# Antibody substitutions at the CHCHD7 interface

The target is human coiled-coil-helix-coiled-coil-helix domain-containing protein 7 (CHCHD7): MPSVTQRLRDPDINPCLSESDASTRCLDENNYDRERCSTYFLRYKNCRRFWNSIVMQRRKNGVKPFMPTAAERDEILRAVGNMPY

Starting antibody Fv, with heavy (HC) and light (LC) chains each numbered sequentially: VH: EVQLVESGAEVKKPGSSVKVSCKASGGTFSDYSISWVRQAPGQGPEWMGGIIPIFGTAKYAPKFQGRVTITADDFAGTVYMELSSLRSEDTAMYYCAREDWSYYYYMDVWGKGTTVTVSS VL: QSVLTQPPSVSAAPGQKVTISCSGSSSNIGNNYVSWYQQLPGTAPKLLIYDNNKRPSGIPDRFSGSKSGTSATLGITGLQTGDEANYYCGTWDRSLNAGVVFGGGTKLTVL

Backbone model:
């Protein structure tokens, strides 16, 4: 079984991987000072909210997989027009 | 209603290591960091470090850097703290406590604690 | 020596008010939010106050917090014998690469 760390690094499982990396990088660069990283944390949380809402919509409509694949997510983001996070 | 549960009490010899686990009774740690805090008899609490399980990144207090390792498994279902090169001064109650990883530092839920005793 | 300084003990009669101070520096209390914890005998610490002056759900309003400069204060009114405990302040400290720091604690005795 892949570890938690391996699964969080898989772009087909974690739709917010780049936002997660940006948050981790901010923590590393700022000696773990969370207050200096609040903008990055907000982007990550907004990313999670957005994709969770898409998952909820797909569950409601019976569309599988419930978490869109990386390719499907690219299409959804292009259709939205503005980055939602 | 969320409870944190540490693994059971341990008695260890000097020079050995101990690994304590922490689980949430009703959920995961996806929105939280887990801190490890110890308290020697008659003393105040002492922060050892913490982990943000969803990011997989940990921070250690300087006093413990090099001796403590904090990890998480299974989508942050369990967090572990391992303390190596044990000494008698490491005898204490060890707590896990959670906090919102994206907010200000405060620990809103504490485990009941587990005793680690280091004796010859 | 503790980074955050608290008096070792305070006492007051049932029904009275007490305050517990916590003194720090600009690297901790002065620029970070303060939390307060109650530790009843034989139990884990319990959050009383966060963000300097906010109470979590279930904490009665006779517990209050404030911060001025590099000092924080916990206030307790209407003292009850069940309030006998150790009280700790906590906050983030930026100067020592240390992370979270706690005060040494204040033992409250209700006489």
């Amino acid at each position: 079984m892949p570890s938690v760390t391996q699964r969080l690094r898989d772009p087909d499982i974690n739709p917010c991987l780049s936002e997660s990396d940006a948050s981790t990088r901010c923590l590393d660069e700022n000696n773990y000072d969370r207050e200096r990283c609040s903008t990055y944390f907000l982007r990550y949380k907004n990313c999670r909210r957005f994709w969770n809402s898409i998952v909820m919509q797909r569950r409601k409509n019976g569309v599988k997989p419930f978490m869109p694949t990386a390719a499907e997510r690219d299409e959804i983001l292009r259709a939205v027009g503005n980055m939602p996070y | 209603e969320v409870q944190l549960v540490e693994s059971g009490a341990e008695v260890k010899k000097p020079g050995s290591s101990v690994k304590v686990s922490c689980k949430a009774s009703g959920g995961t740690f996806s929105d939280y960091s887990i801190s490890w805090v110890r308290q020697a008899p008659g003393q105040g609490p002492e922060w050892m470090g913490g982990i943000i399980p969803i990011f997989g990144t940990a921070k250690y207090a300087p006093k413990f850097q090099g001796r403590v390792t904090i990890t998480a498994d299974d989508f942050a279902g369990t967090v572990y703290m391992e303390l190596s090169s044990l000494r008698s001064e490491d005898t204490a109650m060890y707590y896990c406590a959670r906090e919102d990883w994206s907010y200000y530092y405060y620990m809103d839920v504490w485990g009941k604690g587990t005793t680690v005793t280091v004796s010859s | 020596q503790s980074v955050l300084t608290q008096p070792p003990s305070v006492s007051a009669a049932p029904g009275q008010k007490v305050t517990i101070s916590c003194s720090g520096s600009s690297s901790n209390i002065g620029n970070n939010y303060v939390s307060w914890y109650q530790q009843l005998p034989g139990t884990a610490p319990k959050l009383l106050i966060y963000d300097n002056n906010k109470r979590p759900s279930g904490i009665p309003d006779r517990f209050s917090g404030s911060k001025s400069g590099t000092s924080a204060t916990l206030g307790i009114t209407g003292l009850q014998t069940g309030d006998e405990a150790n009280y700790y302040c906590g906050t983030w400290d930026r100067s020592l690469n240390a992370g979270v720091v706690f005060g040494g604690g204040t033992k409250l005795t209700v006489l």

None of these binders has been made or tested, so every structure and outcome is a computed prediction.

## The loops around target Arg34 and Tyr44

Q: Do HC S33A, I54M and Y103K, with LC N97Y, bring a gain in affinity?

A: Yes, predicted affinity improves, and all four are kept. In CDR-H1, HC Ala33 gives up serine's hydrogen bond to target Arg34. In CDR-H2, HC Met54 only grazes target Tyr44, where isoleucine rested against the ring. HC Lys103 in CDR-H3 brushes Arg34 just as tyrosine did, and LC Tyr97 makes no lasting contact. These contacts do not explain the gain.

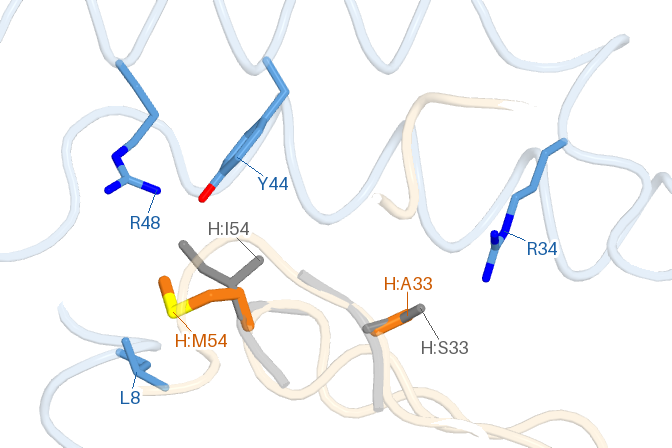
HC I54M and S33A with target Leu8, Arg34, Tyr44 and Arg48, showing old side chains in gray, new ones in orange and target residues in blue. These views use one predicted model apiece and draw its polar contacts as dashes; the description keeps to bonds found in a majority of the models.

## Contacts with target Lys45 and Tyr32

Q: Do HC D100Q and S102D, with LC N32H, W92I and R94N, tighten or loosen the modelled complex?

A: They loosen it greatly in the model and are dropped. The binder can no longer be placed reliably, so only the old contacts offer clues. HC Asp100 forms a salt bridge with target Lys45, LC Arg94 pairs with target Asp33 and Glu35, and LC Trp92 lies against target Tyr32. Removing both charges and a broad aromatic face plausibly costs too much.

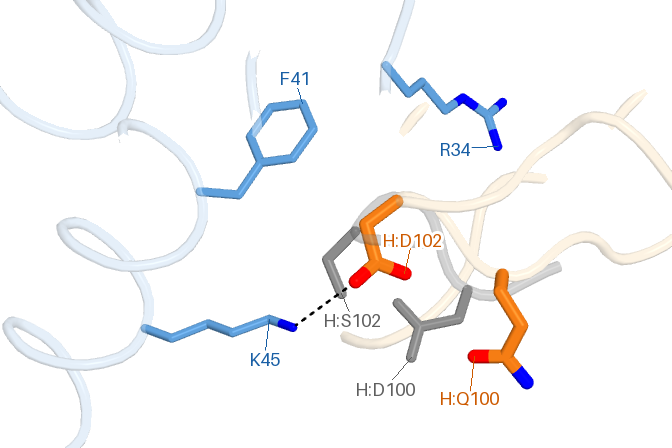
HC S102D and D100Q with target Arg34, Phe41 and Lys45.

Q: Evaluate HC T57L, S102Y and K103E, with LC W92Q: better binder, worse binder, or equivalent?

A: A far worse binder by prediction, so none is kept. The new pose is uncertain. Leucine cannot reproduce the side-chain hydrogen bond from HC Thr57 to target Tyr32, and tyrosine may be too large where HC Ser102 meets target Phe41 and Lys45. LC Trp92 is lost again, though its share of the damage is not isolated.

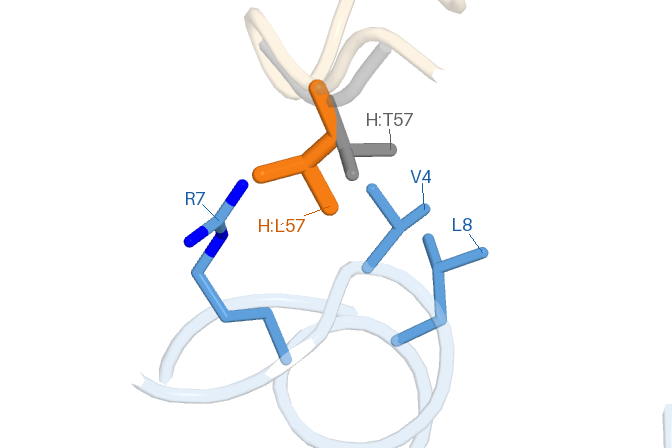
HC T57L with target Val4, Arg7 and Leu8, the earlier binder overlaid on the new pose.

## CDR-H1 and the rim of the interface

Q: How is binding affected by HC D31E, M54I and Y106G, with LC S35H and Y97S?

A: Positively, the model predicts, and this becomes the best design so far. Restored HC Ile54 again presses its branched side chain against target Tyr44, while the other new residues make no sustained contact. HC Tyr104 settles against target Arg34, but the HC Asp100 salt bridge and backbone hydrogen bonds at target Tyr32 disappear. Better packing may outweigh those losses.

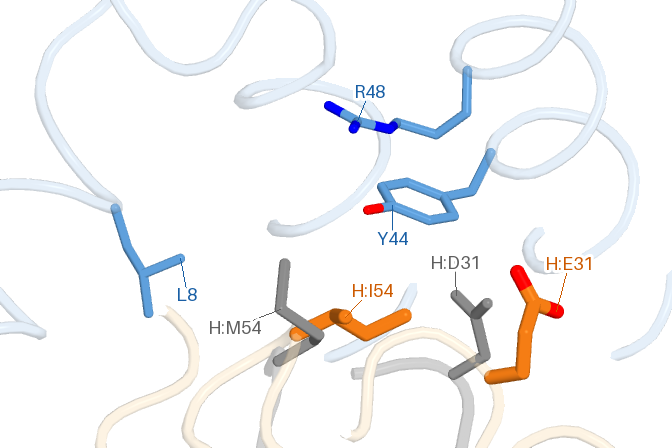
HC M54I and D31E with target Leu8, Tyr44 and Arg48.

Q: Would HC S30E with LC H35S likely compromise the binder's hold?

A: Yes, the predicted hold weakens severely, and both are discarded. Neither original residue steadily touches the target, and the variant has no dependable pose, so contacts leave this result unexplained.

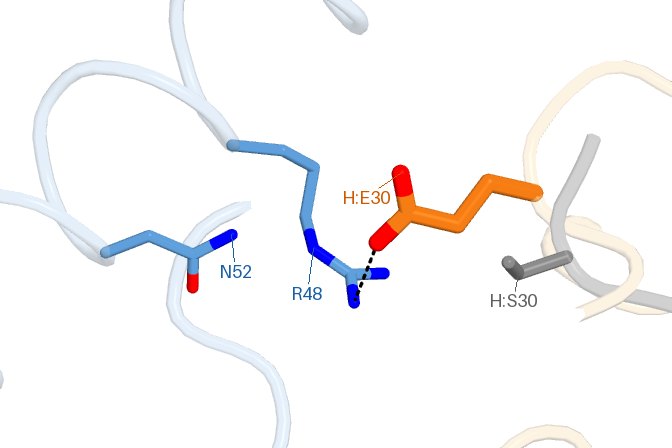
HC S30E with target Arg48 and Asn52.

## CDR-H2 and target Tyr32

Q: Do HC S30E, E31D and G50M amount to a gain in affinity?

A: No, predicted affinity is about unchanged, and they are not kept. HC Glu30 gains a salt bridge to target Arg48, and HC Met50 reaches target Tyr32, which glycine did not. Meanwhile HC Phe55 trades target Phe41 for Leu27. New contacts need not add up to a gain. Since S30E is tolerated here, LC H35S may have driven the previous loss, at least in that background.

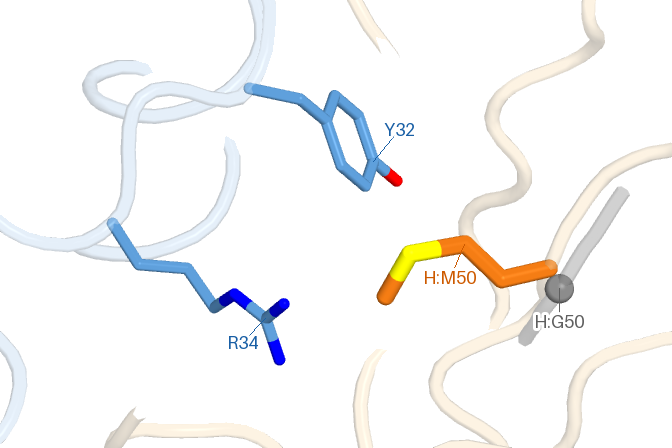
HC G50M with target Tyr32 and Arg34.

Q: In the model, do HC G50M and G56D tighten or loosen the complex?

A: They tighten the modelled complex, and both carry forward. HC Met50 lies against target Tyr32 and Arg34, while HC Tyr104 loses its packing on Arg34. HC Asp56 only skims target Thr5 and Leu8. Flexible, nonpolar methionine may fill space that glycine leaves empty, but it brought no net gain with its previous partners, so the credit belongs to the pair.

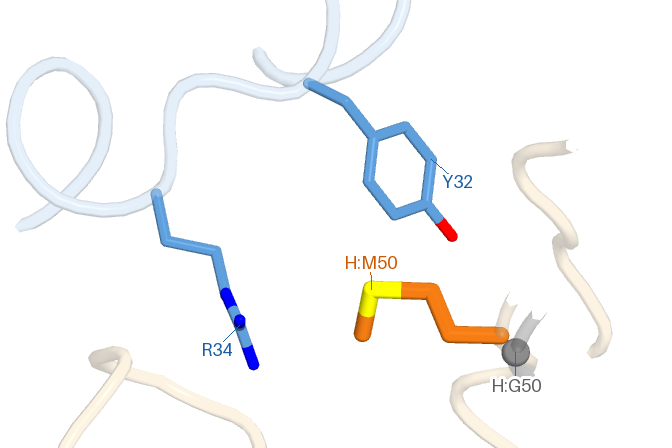
HC G50M beside target Tyr32 and Arg34.

Q: Evaluate HC I52F, T57I, K59M and K103Y, with LC Y33H: better, worse, or equivalent?

A: Much worse in predicted binding, and the set is dropped. No trustworthy pose emerges. In the best design so far, HC Ile52, Thr57 and Lys59 all lean on target Tyr32, and Lys59 also hydrogen-bonds to target Asn31. Adding bulk and removing polar groups may spoil that fit, although the other two substitutions could contribute.

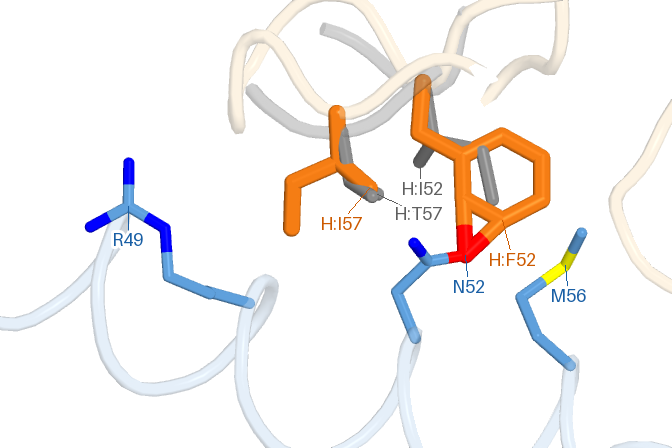
HC T57I and I52F with target Arg49, Asn52 and Met56, the earlier binder overlaid on the new pose.

## CDR-H3 and its surroundings

Q: How is binding affected by HC E31D, P62Q and G106F, with LC N31R and S97Y?

A: Positively, though the predicted gain is slight, and all five are kept. None of these positions, including HC 62 in the framework, holds a steady target contact before or after. Yet HC Trp101 and Lys103 gain backbone hydrogen bonds to target Arg34, and HC Tyr104 meets target Glu35. HC Met50 loses its packing on Arg34, and HC Thr57 its backbone bond to target Tyr32. The benefit may be indirect, through the shape of CDR-H3.

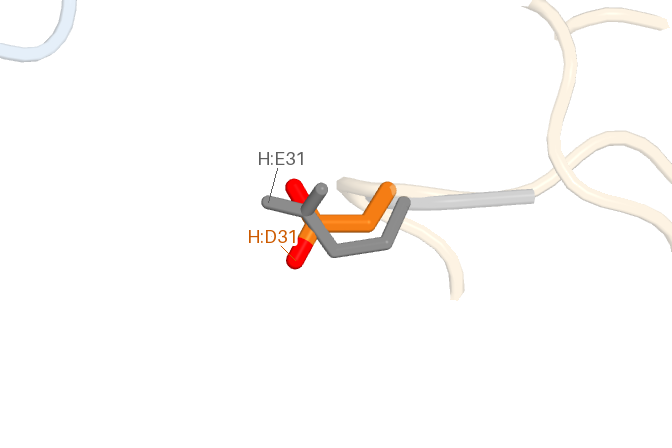
HC E31D, with no target residue near enough to draw.

Q: Would HC K103Y and F106Y, with LC Y97S, likely compromise the hold?

A: Yes, the computed hold is far weaker, so they are discarded. HC Lys103 makes a backbone hydrogen bond to target Arg34, which tyrosine here scarcely reaches. HC Tyr105 also shifts its hydrogen bond to the backbone of Arg34. The other two positions remain without steady contact. Lysine may help position the loop, and its charge may suit nearby target Glu35, but it is never changed alone.

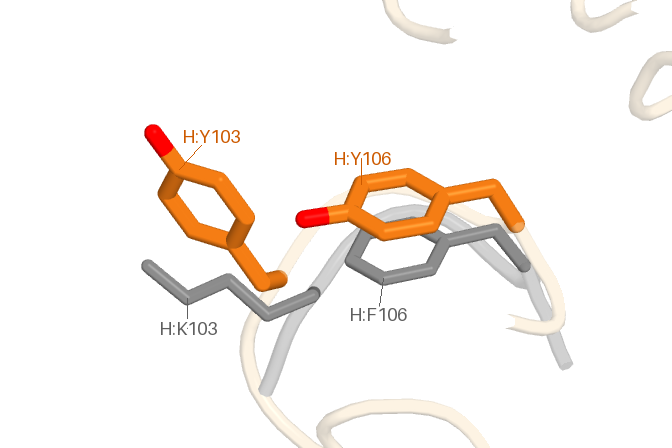
HC K103Y and F106Y, with no target residue near enough to draw.

## Charged target residues: Asp28, Arg34, Lys45 and Glu35

Q: Is HC T57K a gain-of-affinity substitution?

A: No, predicted affinity is essentially unchanged, and threonine stays. Lysine preserves the packing against target Thr24 and Tyr32 and exchanges a hydrogen bond to Tyr32 for a salt bridge to target Asp28. HC Lys59 also loses its bond to target Asn31, so gains and losses may cancel.

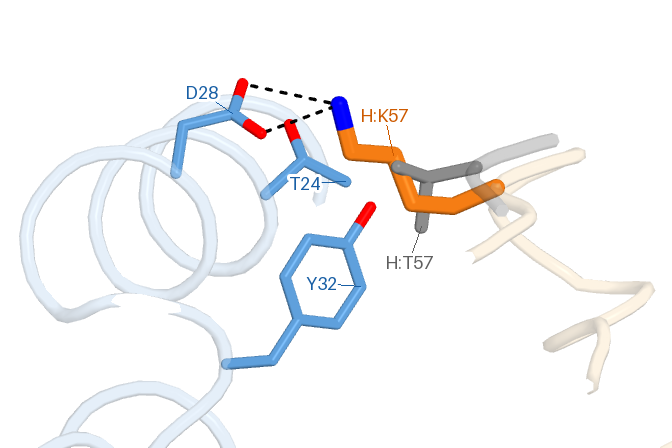
HC T57K with target Thr24, Asp28 and Tyr32.

Q: Do HC T57K and E99D, with LC R31N, tighten or loosen the modelled complex?

A: Neither; modelled binding is about the same, and none is kept. HC Lys57 again pairs with target Asp28, and LC Asn31 just brushes target Glu35. HC Asp99, though shorter than glutamate, retains the salt bridge to target Arg34, suggesting that either acid can serve here.

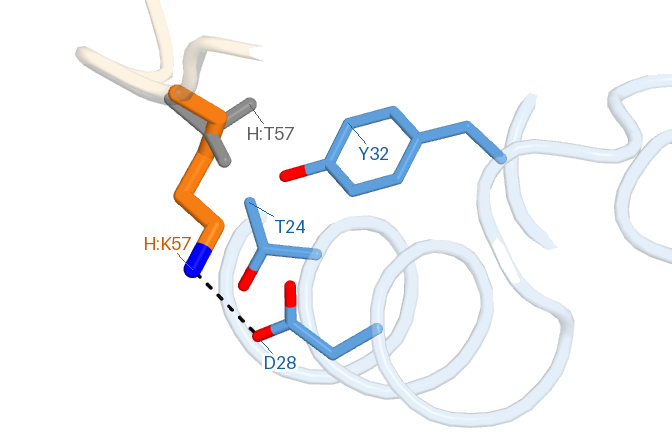
HC T57K beside target Thr24, Asp28 and Tyr32.

Q: Evaluate HC S102D: better binder, worse binder, or equivalent?

A: Roughly equivalent by prediction, so serine stays. Aspartate still rests on target Phe41 and turns the hydrogen bond with target Lys45 into a salt bridge. The cost of stripping water from a charge may offset that pairing. This suggests that S102D alone does not account for the second trial's large loss.

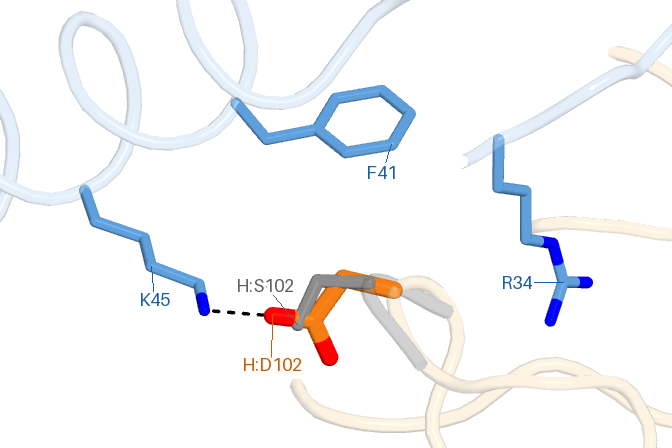
HC S102D with target Arg34, Phe41 and Lys45.

Q: How is binding affected by HC Y104F?

A: Hardly at all in the prediction, and tyrosine stays. Either ring lies against target Glu35, so the hydroxyl appears dispensable.

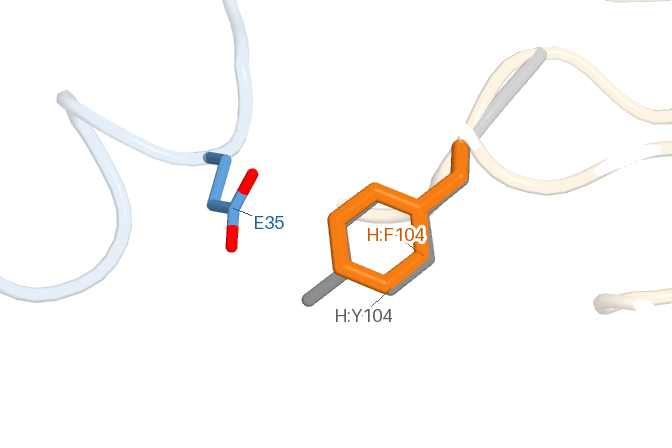
HC Y104F with target Glu35.

## The whole interface

The best design overall comes from the ninth trial: VH: EVQLVESGAEVKKPGSSVKVSCKASGGTFSDYAISWVRQAPGQGPEWMGMIIPIFDTAKYAQKFQGRVTITADDFAGTVYMELSSLRSEDTAMYYCAREDWSKYYFMDVWGKGTTVTVSS VL: QSVLTQPPSVSAAPGQKVTISCSGSSSNIGRNYVHWYQQLPGTAPKLLIYDNNKRPSGIPDRFSGSKSGTSATLGITGLQTGDEANYYCGTWDRSLYAGVVFGGGTKLTVL

It differs from the start by HC S33A, G50M, G56D, P62Q, Y103K and Y106F, and LC N31R, S35H and N97Y. It is predicted to bind far better, with moderate confidence in the modelled interface.

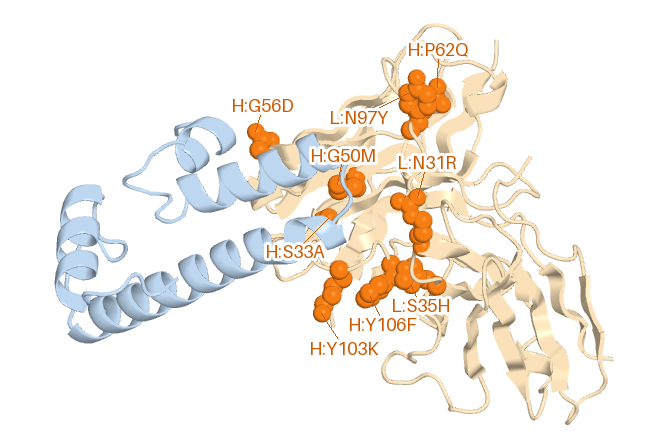
The final complex, with the target pale blue, the binder pale orange and side chains that differ from the start as orange spheres.

The predictions favor a binder that encloses the target's Asn31 to Glu35 stretch. Target Tyr32 takes nonpolar packing from HC Met50 and LC Trp92, alongside HC Thr57 and Lys59, which also offer hydrogen bonds. Target Arg34 takes an acid at HC 99, the ring and hydroxyl of HC Tyr105, and backbone bonds from CDR-H3, apparently best with lysine at HC 103. LC Arg94 supplies positive charge for target Asp33 and Glu35.

On the target helix bearing Phe41 and Tyr44, the favored design keeps hydrophobic HC Ile54, Phe55 and Trp101, with a small polar or acidic residue at HC 102 facing target Lys45.

The predictions argue against replacing LC Trp92 or HC Lys103, reverting LC His35, or rebuilding the Tyr32 contacts all at once, though each warning comes from combined substitutions. Extra salt bridges to target Asp28, Lys45 or Arg48 bring no clear predicted gain, so preserving the existing fit looks more useful than adding charge pairs.